Client: Which surface of the target, a DUF3140 domain-containing protein, does this minibinder cover?

Target: MTDHADPGVDMLWEEFHRVVNMSSDELRSWLLTSASGEEGFRSSPDLGVAELGRRVLHVLAKRKGDLTSADVETMNRVVDLVEERRSGAPADAGGRDEWRRELMSVGHDPLRPSGFDSLE

Starting binder: SIEEGEARLRRKGQDAIAFLRKMRREGVKSEFDRKLLKRAEKYAKYYAKRLPGDKAVQDYLAE

Predicted starting complex, target first:
């Protein structure tokens, strides 16, 4: 159990909730429709992203004081993934569709006004 | 707004600085602390670049 007065966790918690700009209900619906269709749960490399999205749902249901080390890892992985993918956004329409779908699977819709924006 | 963006930057940057001070005082004890350390360094650097006149930035740099 992490110390809920930990400034590192406080820093990450704020950034995570800025990055995750889909509600729990929206993310759950997205994962269910993606998992039940062509993009869904399969024996494919994408299984890790869908699992990460399910862990995001778990974190979103918790209070900051109840976070575990695994939850902190989940939050860090999500923020890193979103930062990495947004820095390398593809130019072509097909690539951007796949890019958006991957980000939505962890709770981030890049087409929404998001807390990922800083002073820019 | 610009004011809202600056407030968010200060909160994130101040938390980052607090974490960096904790790690300097206590030492890095885990892989998770190392990952958070890298993130804190990035945020503190950005904070100092964007708001160089901020008192918390000046106090930290004077250490």

Consultant: Its two helices lie across a largely acidic patch, including target Met11, Glu14 and Glu15 on one helix and Asp80 and Glu83 on another. The structures and binding effects, however plausible, are computed rather than measured.

Client: Can you tell me whether p.Ile2Met, at the start of the binder's first helix, damages the interface?

Consultant: Yes, predicted binding suffers. Binder Ile2 has no stable contact, and the methionine variant cannot be placed reliably on the target, so contacts don't explain the loss.

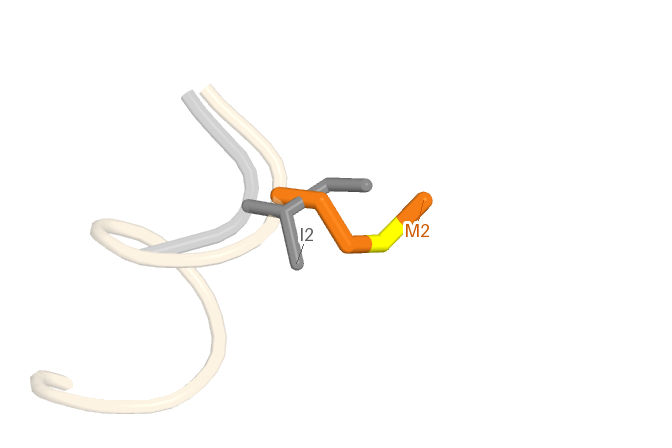
The p.Ile2Met swap, old side chain gray and new orange; target residues, blue elsewhere, are too distant to appear. Dashes in these pictures mark polar contacts in a single prediction; some don't hold up in repeat predictions, and the text doesn't count them.

Client: Could p.Lys12Val in the first helix, together with p.Arg50His in the second, give a tighter hold?

Consultant: Yes, a far tighter predicted hold, making this the best design so far. Binder Lys12 forms a salt bridge with target Glu15, whereas Val12 rests against target Glu14 and Phe116. Binder Leu9 also reaches that phenylalanine, though some second-helix contacts go. Neither residue at position 50 engages the target steadily. Added nonpolar packing may explain the gain, but neither swap can be credited alone.

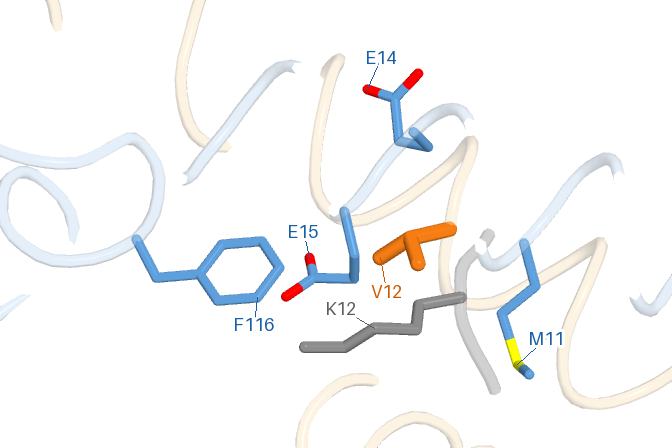
The p.Lys12Val swap beside target Met11, Glu14, Glu15 and Phe116.

Client: Would p.Arg39Thr, in the second helix, be a step backward?

Consultant: Yes, modelled binding worsens, so arginine stays. Binder Arg39 hydrogen-bonds to target Asn76, lies against Val79 and pairs with Asp80. Threonine touches only target Met11, and probably lacks the reach and charge this acidic patch favors.

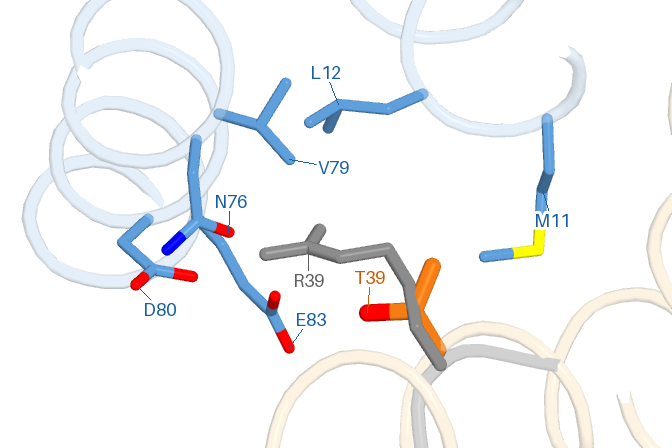
The p.Arg39Thr swap with target Met11, Asn76, Val79 and Asp80.

Client: Does p.Arg8Tyr, in the first helix, harm the interface?

Consultant: No, it is predicted to help, and it joins the best design so far. Binder Arg8 only grazes the target, while tyrosine settles against target Glu14 and Arg18. A neutral ring plausibly offers a packing surface without putting another positive charge near that arginine.

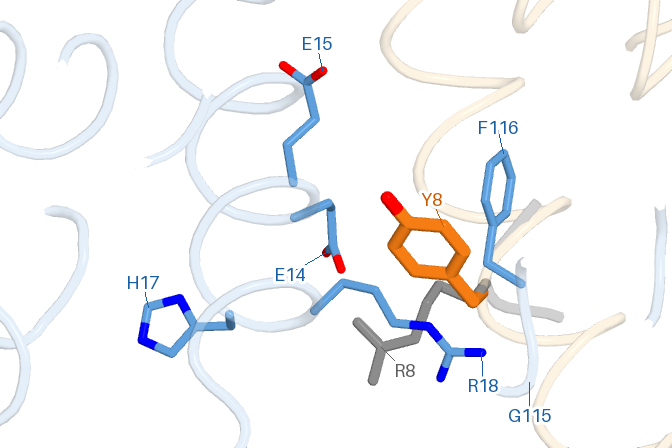
The p.Arg8Tyr swap near target Glu14, Arg18 and Phe116.

Client: Could p.Tyr46Leu, in the second helix, strengthen the grip?

Consultant: Yes, the computed grip is tighter, and leucine is carried forward. Binder Tyr46 has no lasting contact, but Leu46 meets target Phe116 and Glu120. Binder His50 now touches target Leu119, and binder Tyr8 hydrogen-bonds to target Arg18. The smaller hydrophobic side chain may let these surfaces sit closer.

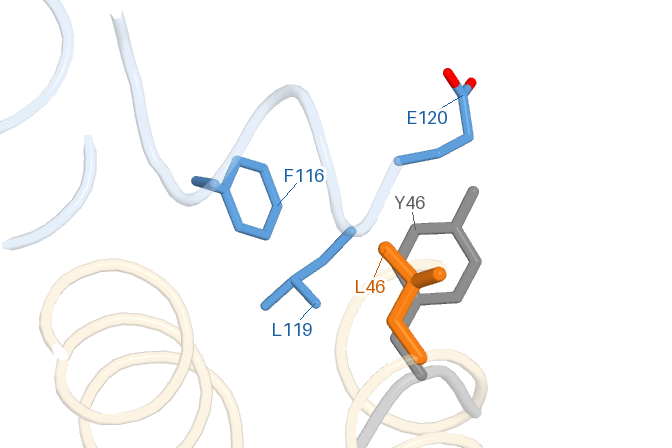
The p.Tyr46Leu swap facing target Phe116, Leu119 and Glu120.

Client: Would p.Leu46Val set the binder back?

Consultant: Yes, expected binding weakens, so leucine remains. Valine touches target Leu119 instead of Phe116 and Glu120, and binder Tyr8 and His50 lose their hydrogen bonds. Although hydrophobic, valine seems too short to fill the same space.

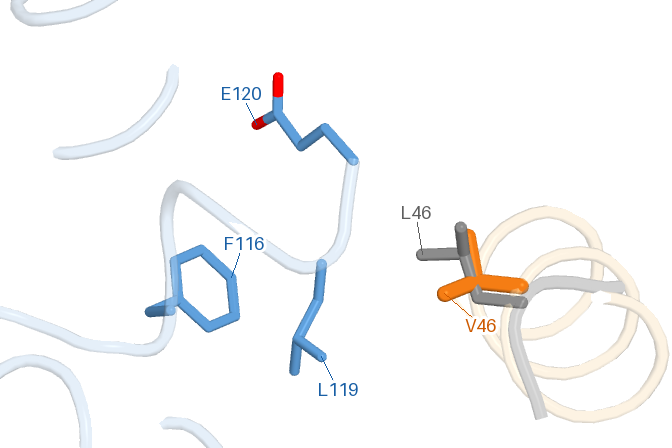
The p.Leu46Val swap facing target Phe116, Leu119 and Glu120.

Client: Is p.Ile2Thr damaging to the interface?

Consultant: No, binding is predicted to hold, though the swap isn't kept. Binder Ile2 now just brushes target Ser118, and threonine has no regular partner, so there is apparently little to lose.

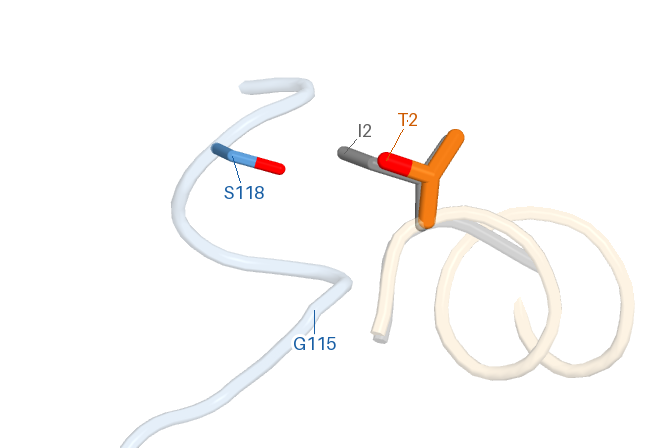
The p.Ile2Thr swap near target Gly115 and Ser118.

Client: Might p.Arg11Tyr, in the first helix, tighten the hold?

Consultant: No, the modelled hold stays similar, and arginine is retained. Binder Arg11 lies along target Glu14 and forms a salt bridge with it, while tyrosine hardly reaches it. That bridge seems dispensable, perhaps because water competes for both charges.

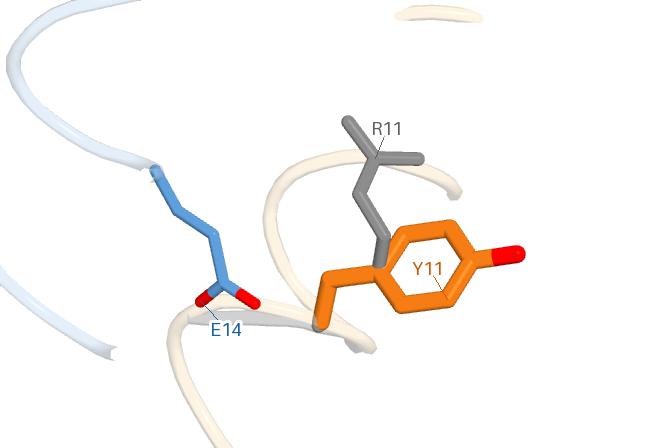
The p.Arg11Tyr swap beside target Glu14.

Client: Would p.Arg11Asn combined with p.Phe32Pro be a step backward?

Consultant: Yes, predicted binding worsens, and both are dropped. Binder Asn11 still touches target Glu14, without the salt bridge. In the second helix, binder Phe32 covers target Leu12, Val72 and Asn76, and proline gives up all of that. Since tyrosine is tolerated at position 11, lost aromatic packing is the likelier cause, but the pair leaves that unproven.

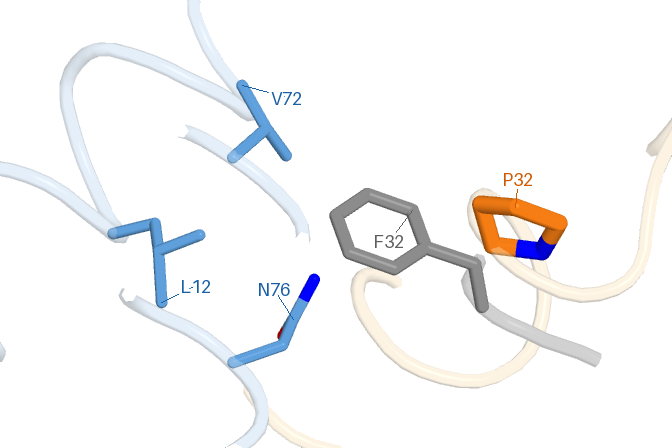
The p.Phe32Pro swap with target Leu12, Val72 and Asn76.

Client: Do p.Arg11Leu and p.Arg39Glu together hurt the interface?

Consultant: Yes, computed binding suffers greatly, and neither is kept. In the best design so far, binder Arg11 pairs with target Glu14, and binder Arg39 with target Glu15 and Asp80. The variant has no dependable placement, but removing positive charges and adding a negative one plausibly mismatches this acidic surface.

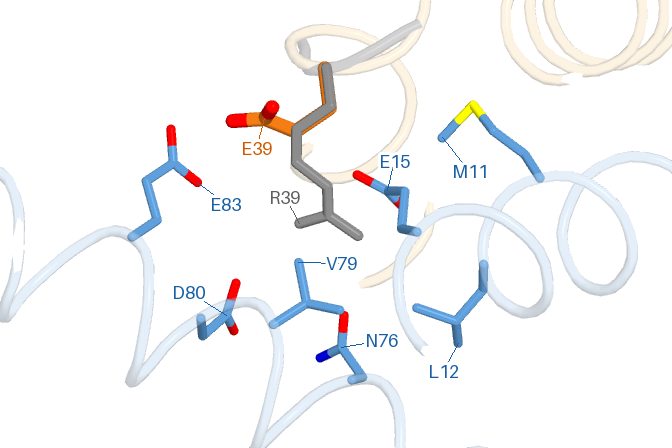
The p.Arg39Glu swap, overlaid on the earlier design's pose, near target Glu15, Asp80 and Glu83.

Client: Could going back with p.Tyr8Arg give a firmer hold?

Consultant: No, the predicted hold is looser, so tyrosine stays. Arginine touches target Phe116 and hydrogen-bonds to the Gly115 backbone, but abandons the ring's contacts with target Glu14 and Arg18. New contacts from binder Ser1, Leu9 and Val12 apparently don't compensate.

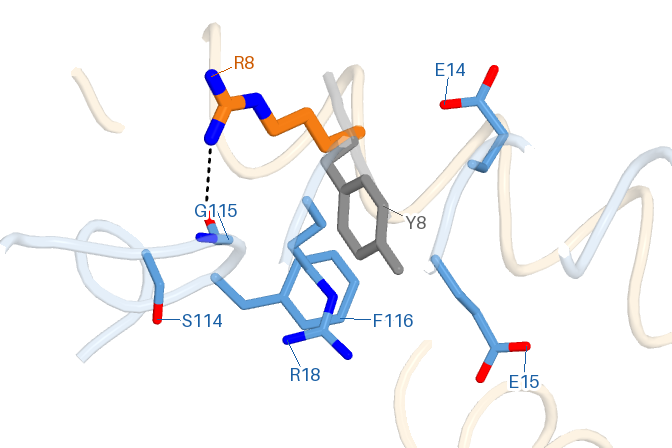
The p.Tyr8Arg swap among target Glu14, Arg18, Gly115 and Phe116.

Client: Would p.Asp15Lys, in the first helix, be a setback?

Consultant: No, the prediction is more like standing still, and aspartate remains. Binder Asp15 sits near the like charges of target Asp10 and Glu14. Lysine removes that mismatch and keeps the packing against target Asp10 and Met11, which suggests charge matters little here.

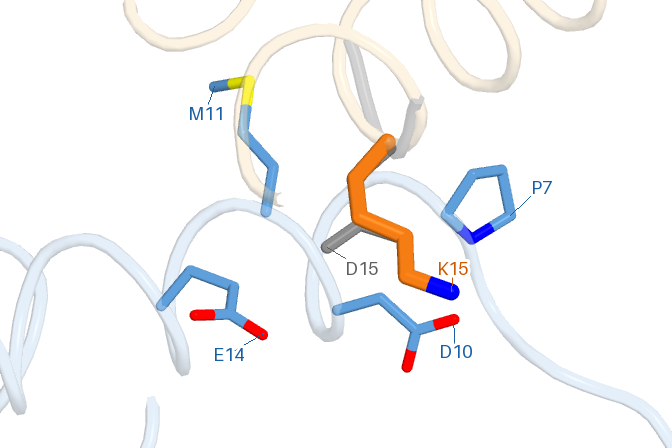
The p.Asp15Lys swap beside target Asp10, Met11 and Glu14.

Client: Can you say whether p.Arg39Ile damages the interface?

Consultant: Yes, modelled binding falls sharply, and the swap is rejected. Isoleucine leans on target Met11, forfeiting arginine's salt bridges to target Glu15 and Asp80 and its contact with Val79. As with threonine, a short, branched side chain seems a poor substitute for a long, positive one.

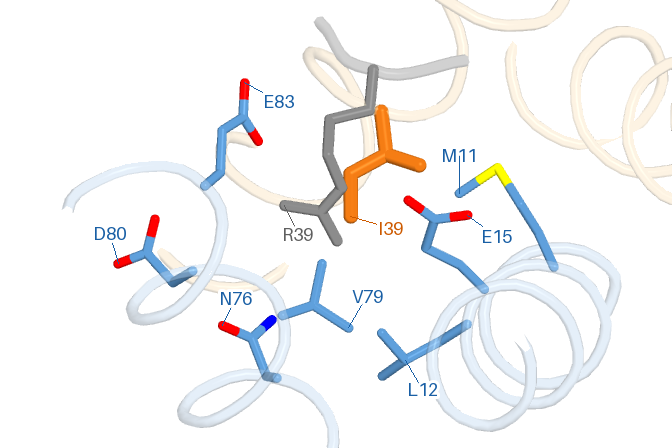
The p.Arg39Ile swap with target Met11, Glu15, Val79 and Asp80.

Client: Could p.Arg39Glu alone tighten the hold?

Consultant: No, the expected hold is far looser, so arginine stays. No trustworthy bound arrangement emerges, but glutamate would presumably repel arginine's partners, target Glu15 and Asp80. This swap is enough for a large loss even with binder Arg11 intact.

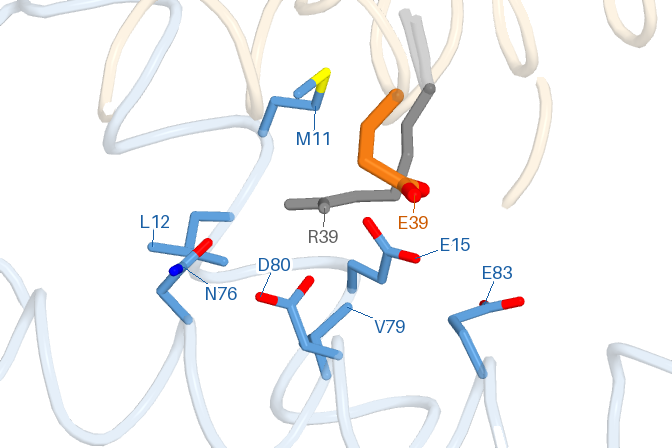
The p.Arg39Glu swap near target Glu15, Asp80 and Glu83.

Client: Would p.Tyr8Leu move the binder backward?

Consultant: Yes, predicted binding is much worse, and tyrosine is retained. Leucine touches target Arg18, Gly115 and Phe116, but loses the Glu14 contact and cannot hydrogen-bond to Arg18. Binder His50 also loses its bond to target Leu119. Tyrosine's ring and hydroxyl may both matter, though the contacts don't show why leucine costs more than arginine.

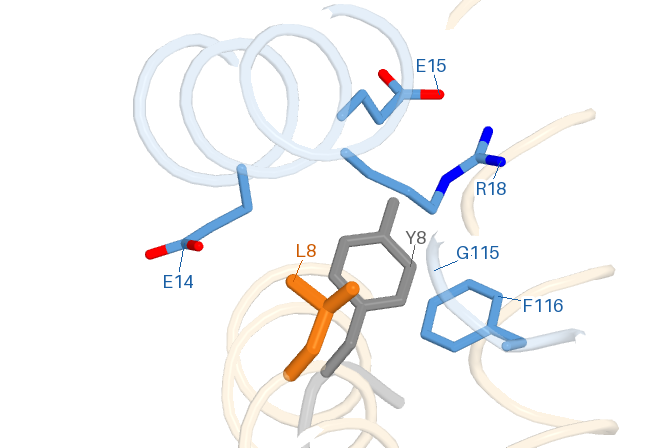
The p.Tyr8Leu swap among target Glu14, Arg18, Gly115 and Phe116.

Client: Does p.Ala16Trp, in the first helix, impair the interface?

Consultant: Yes, computed binding suffers badly, so alanine stays. Binder Ala16 only skims target Met11. Tryptophan presses against it, but binder Tyr8 and Arg11 lose their packing with target Glu14. The bulky ring may push the helix out of position.

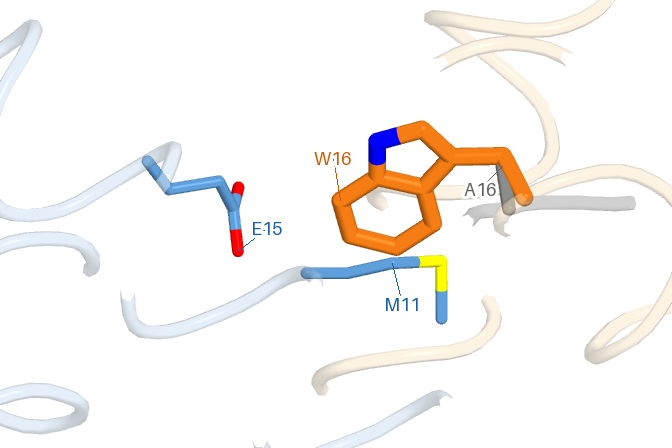
The p.Ala16Trp swap beside target Met11 and Glu15.

Client: Might p.Leu46Ser improve the grip?

Consultant: No, the modelled grip loosens, and leucine is kept. Where leucine meets target Phe116 and Glu120, serine scarcely reaches the glutamate, and binder Tyr8 and Tyr43 also come away from the phenylalanine. A small polar group probably cannot support this hydrophobic cluster.

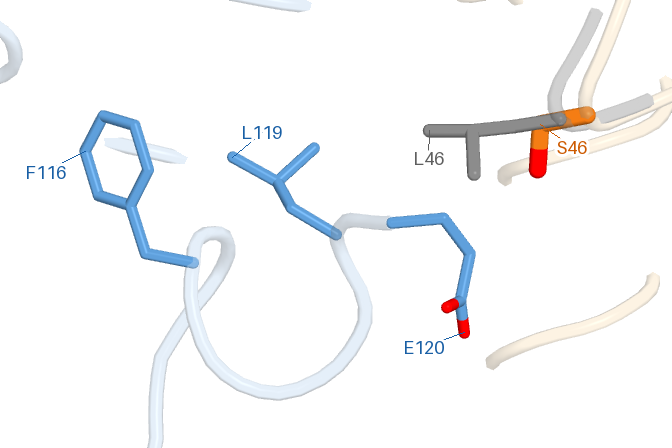
The p.Leu46Ser swap facing target Phe116, Leu119 and Glu120.

Client: Would p.Ile2His lose ground?

Consultant: No, predicted binding is about level, and the best design so far is unchanged. Histidine trades a glancing contact with target Ser118 for one with Leu119, as might be expected at the rim of an interface.

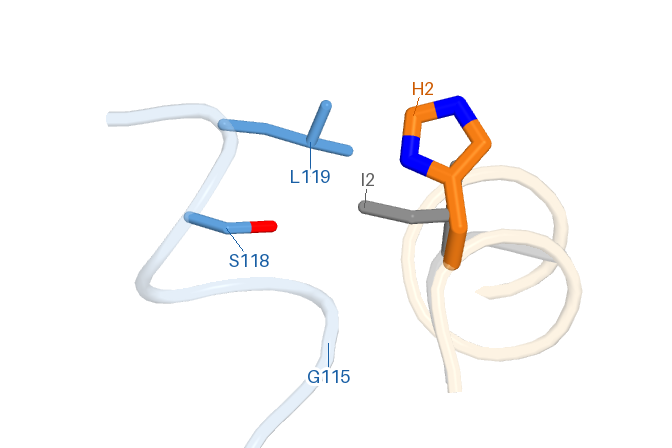
The p.Ile2His swap near target Gly115, Ser118 and Leu119.

Client: Does p.Glu6Phe, early in the first helix, damage the interface?

Consultant: No, binding is expected to hold, but the swap isn't adopted. Phenylalanine rests on target Leu119, which glutamate only brushes, and binder Ile2, Tyr8 and Leu9 gain contacts too. Why the extra packing brings no benefit is unclear.

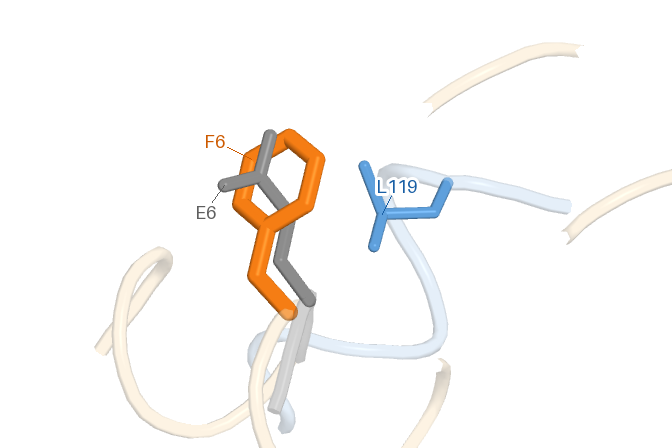
The p.Glu6Phe swap beside target Leu119.

Client: Which variant ranks best overall?

Consultant: The one carrying p.Arg8Tyr, p.Lys12Val, p.Tyr46Leu and p.Arg50His. It is predicted to bind far better than the start, with a confidently modelled interface.

Its sequence: SIEEGEAYLRRVGQDAIAFLRKMRREGVKSEFDRKLLKRAEKYAKLYAKHLPGDKAVQDYLAE

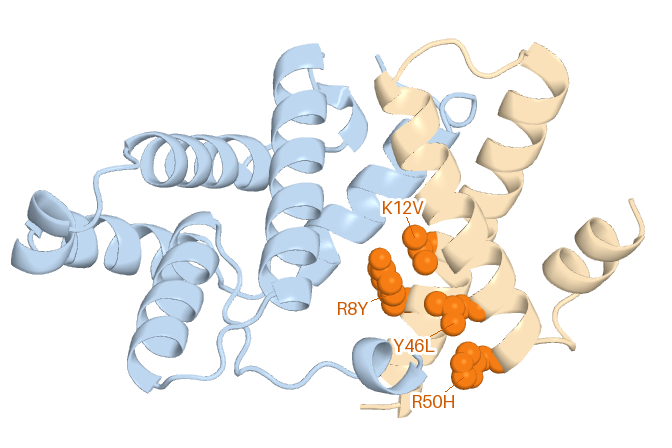
The whole final complex, target pale blue and binder pale orange, with side chains that differ from the start as orange spheres.

Client: What does this target want from a binder?

Consultant: The predictions favor a long, positive arginine at binder position 39, bridging target Glu15 and Asp80. They favor tyrosine at 8, lying against target Glu14, Arg18 and Phe116, and a mid-sized hydrophobic leucine at 46, against target Phe116 and Glu120. Binder Val12, His50 and Phe32 also line the interface, though their support comes only from paired swaps.

They disfavor acidic or short, branched residues at binder position 39, leucine or arginine at 8, and either shrinking 46 or returning it to tyrosine. Position 16, opposite target Met11, seems best kept small. Binder positions 2, 6, 11 and 15 accept some changes without predicted gain, although methionine at 2 is best avoided.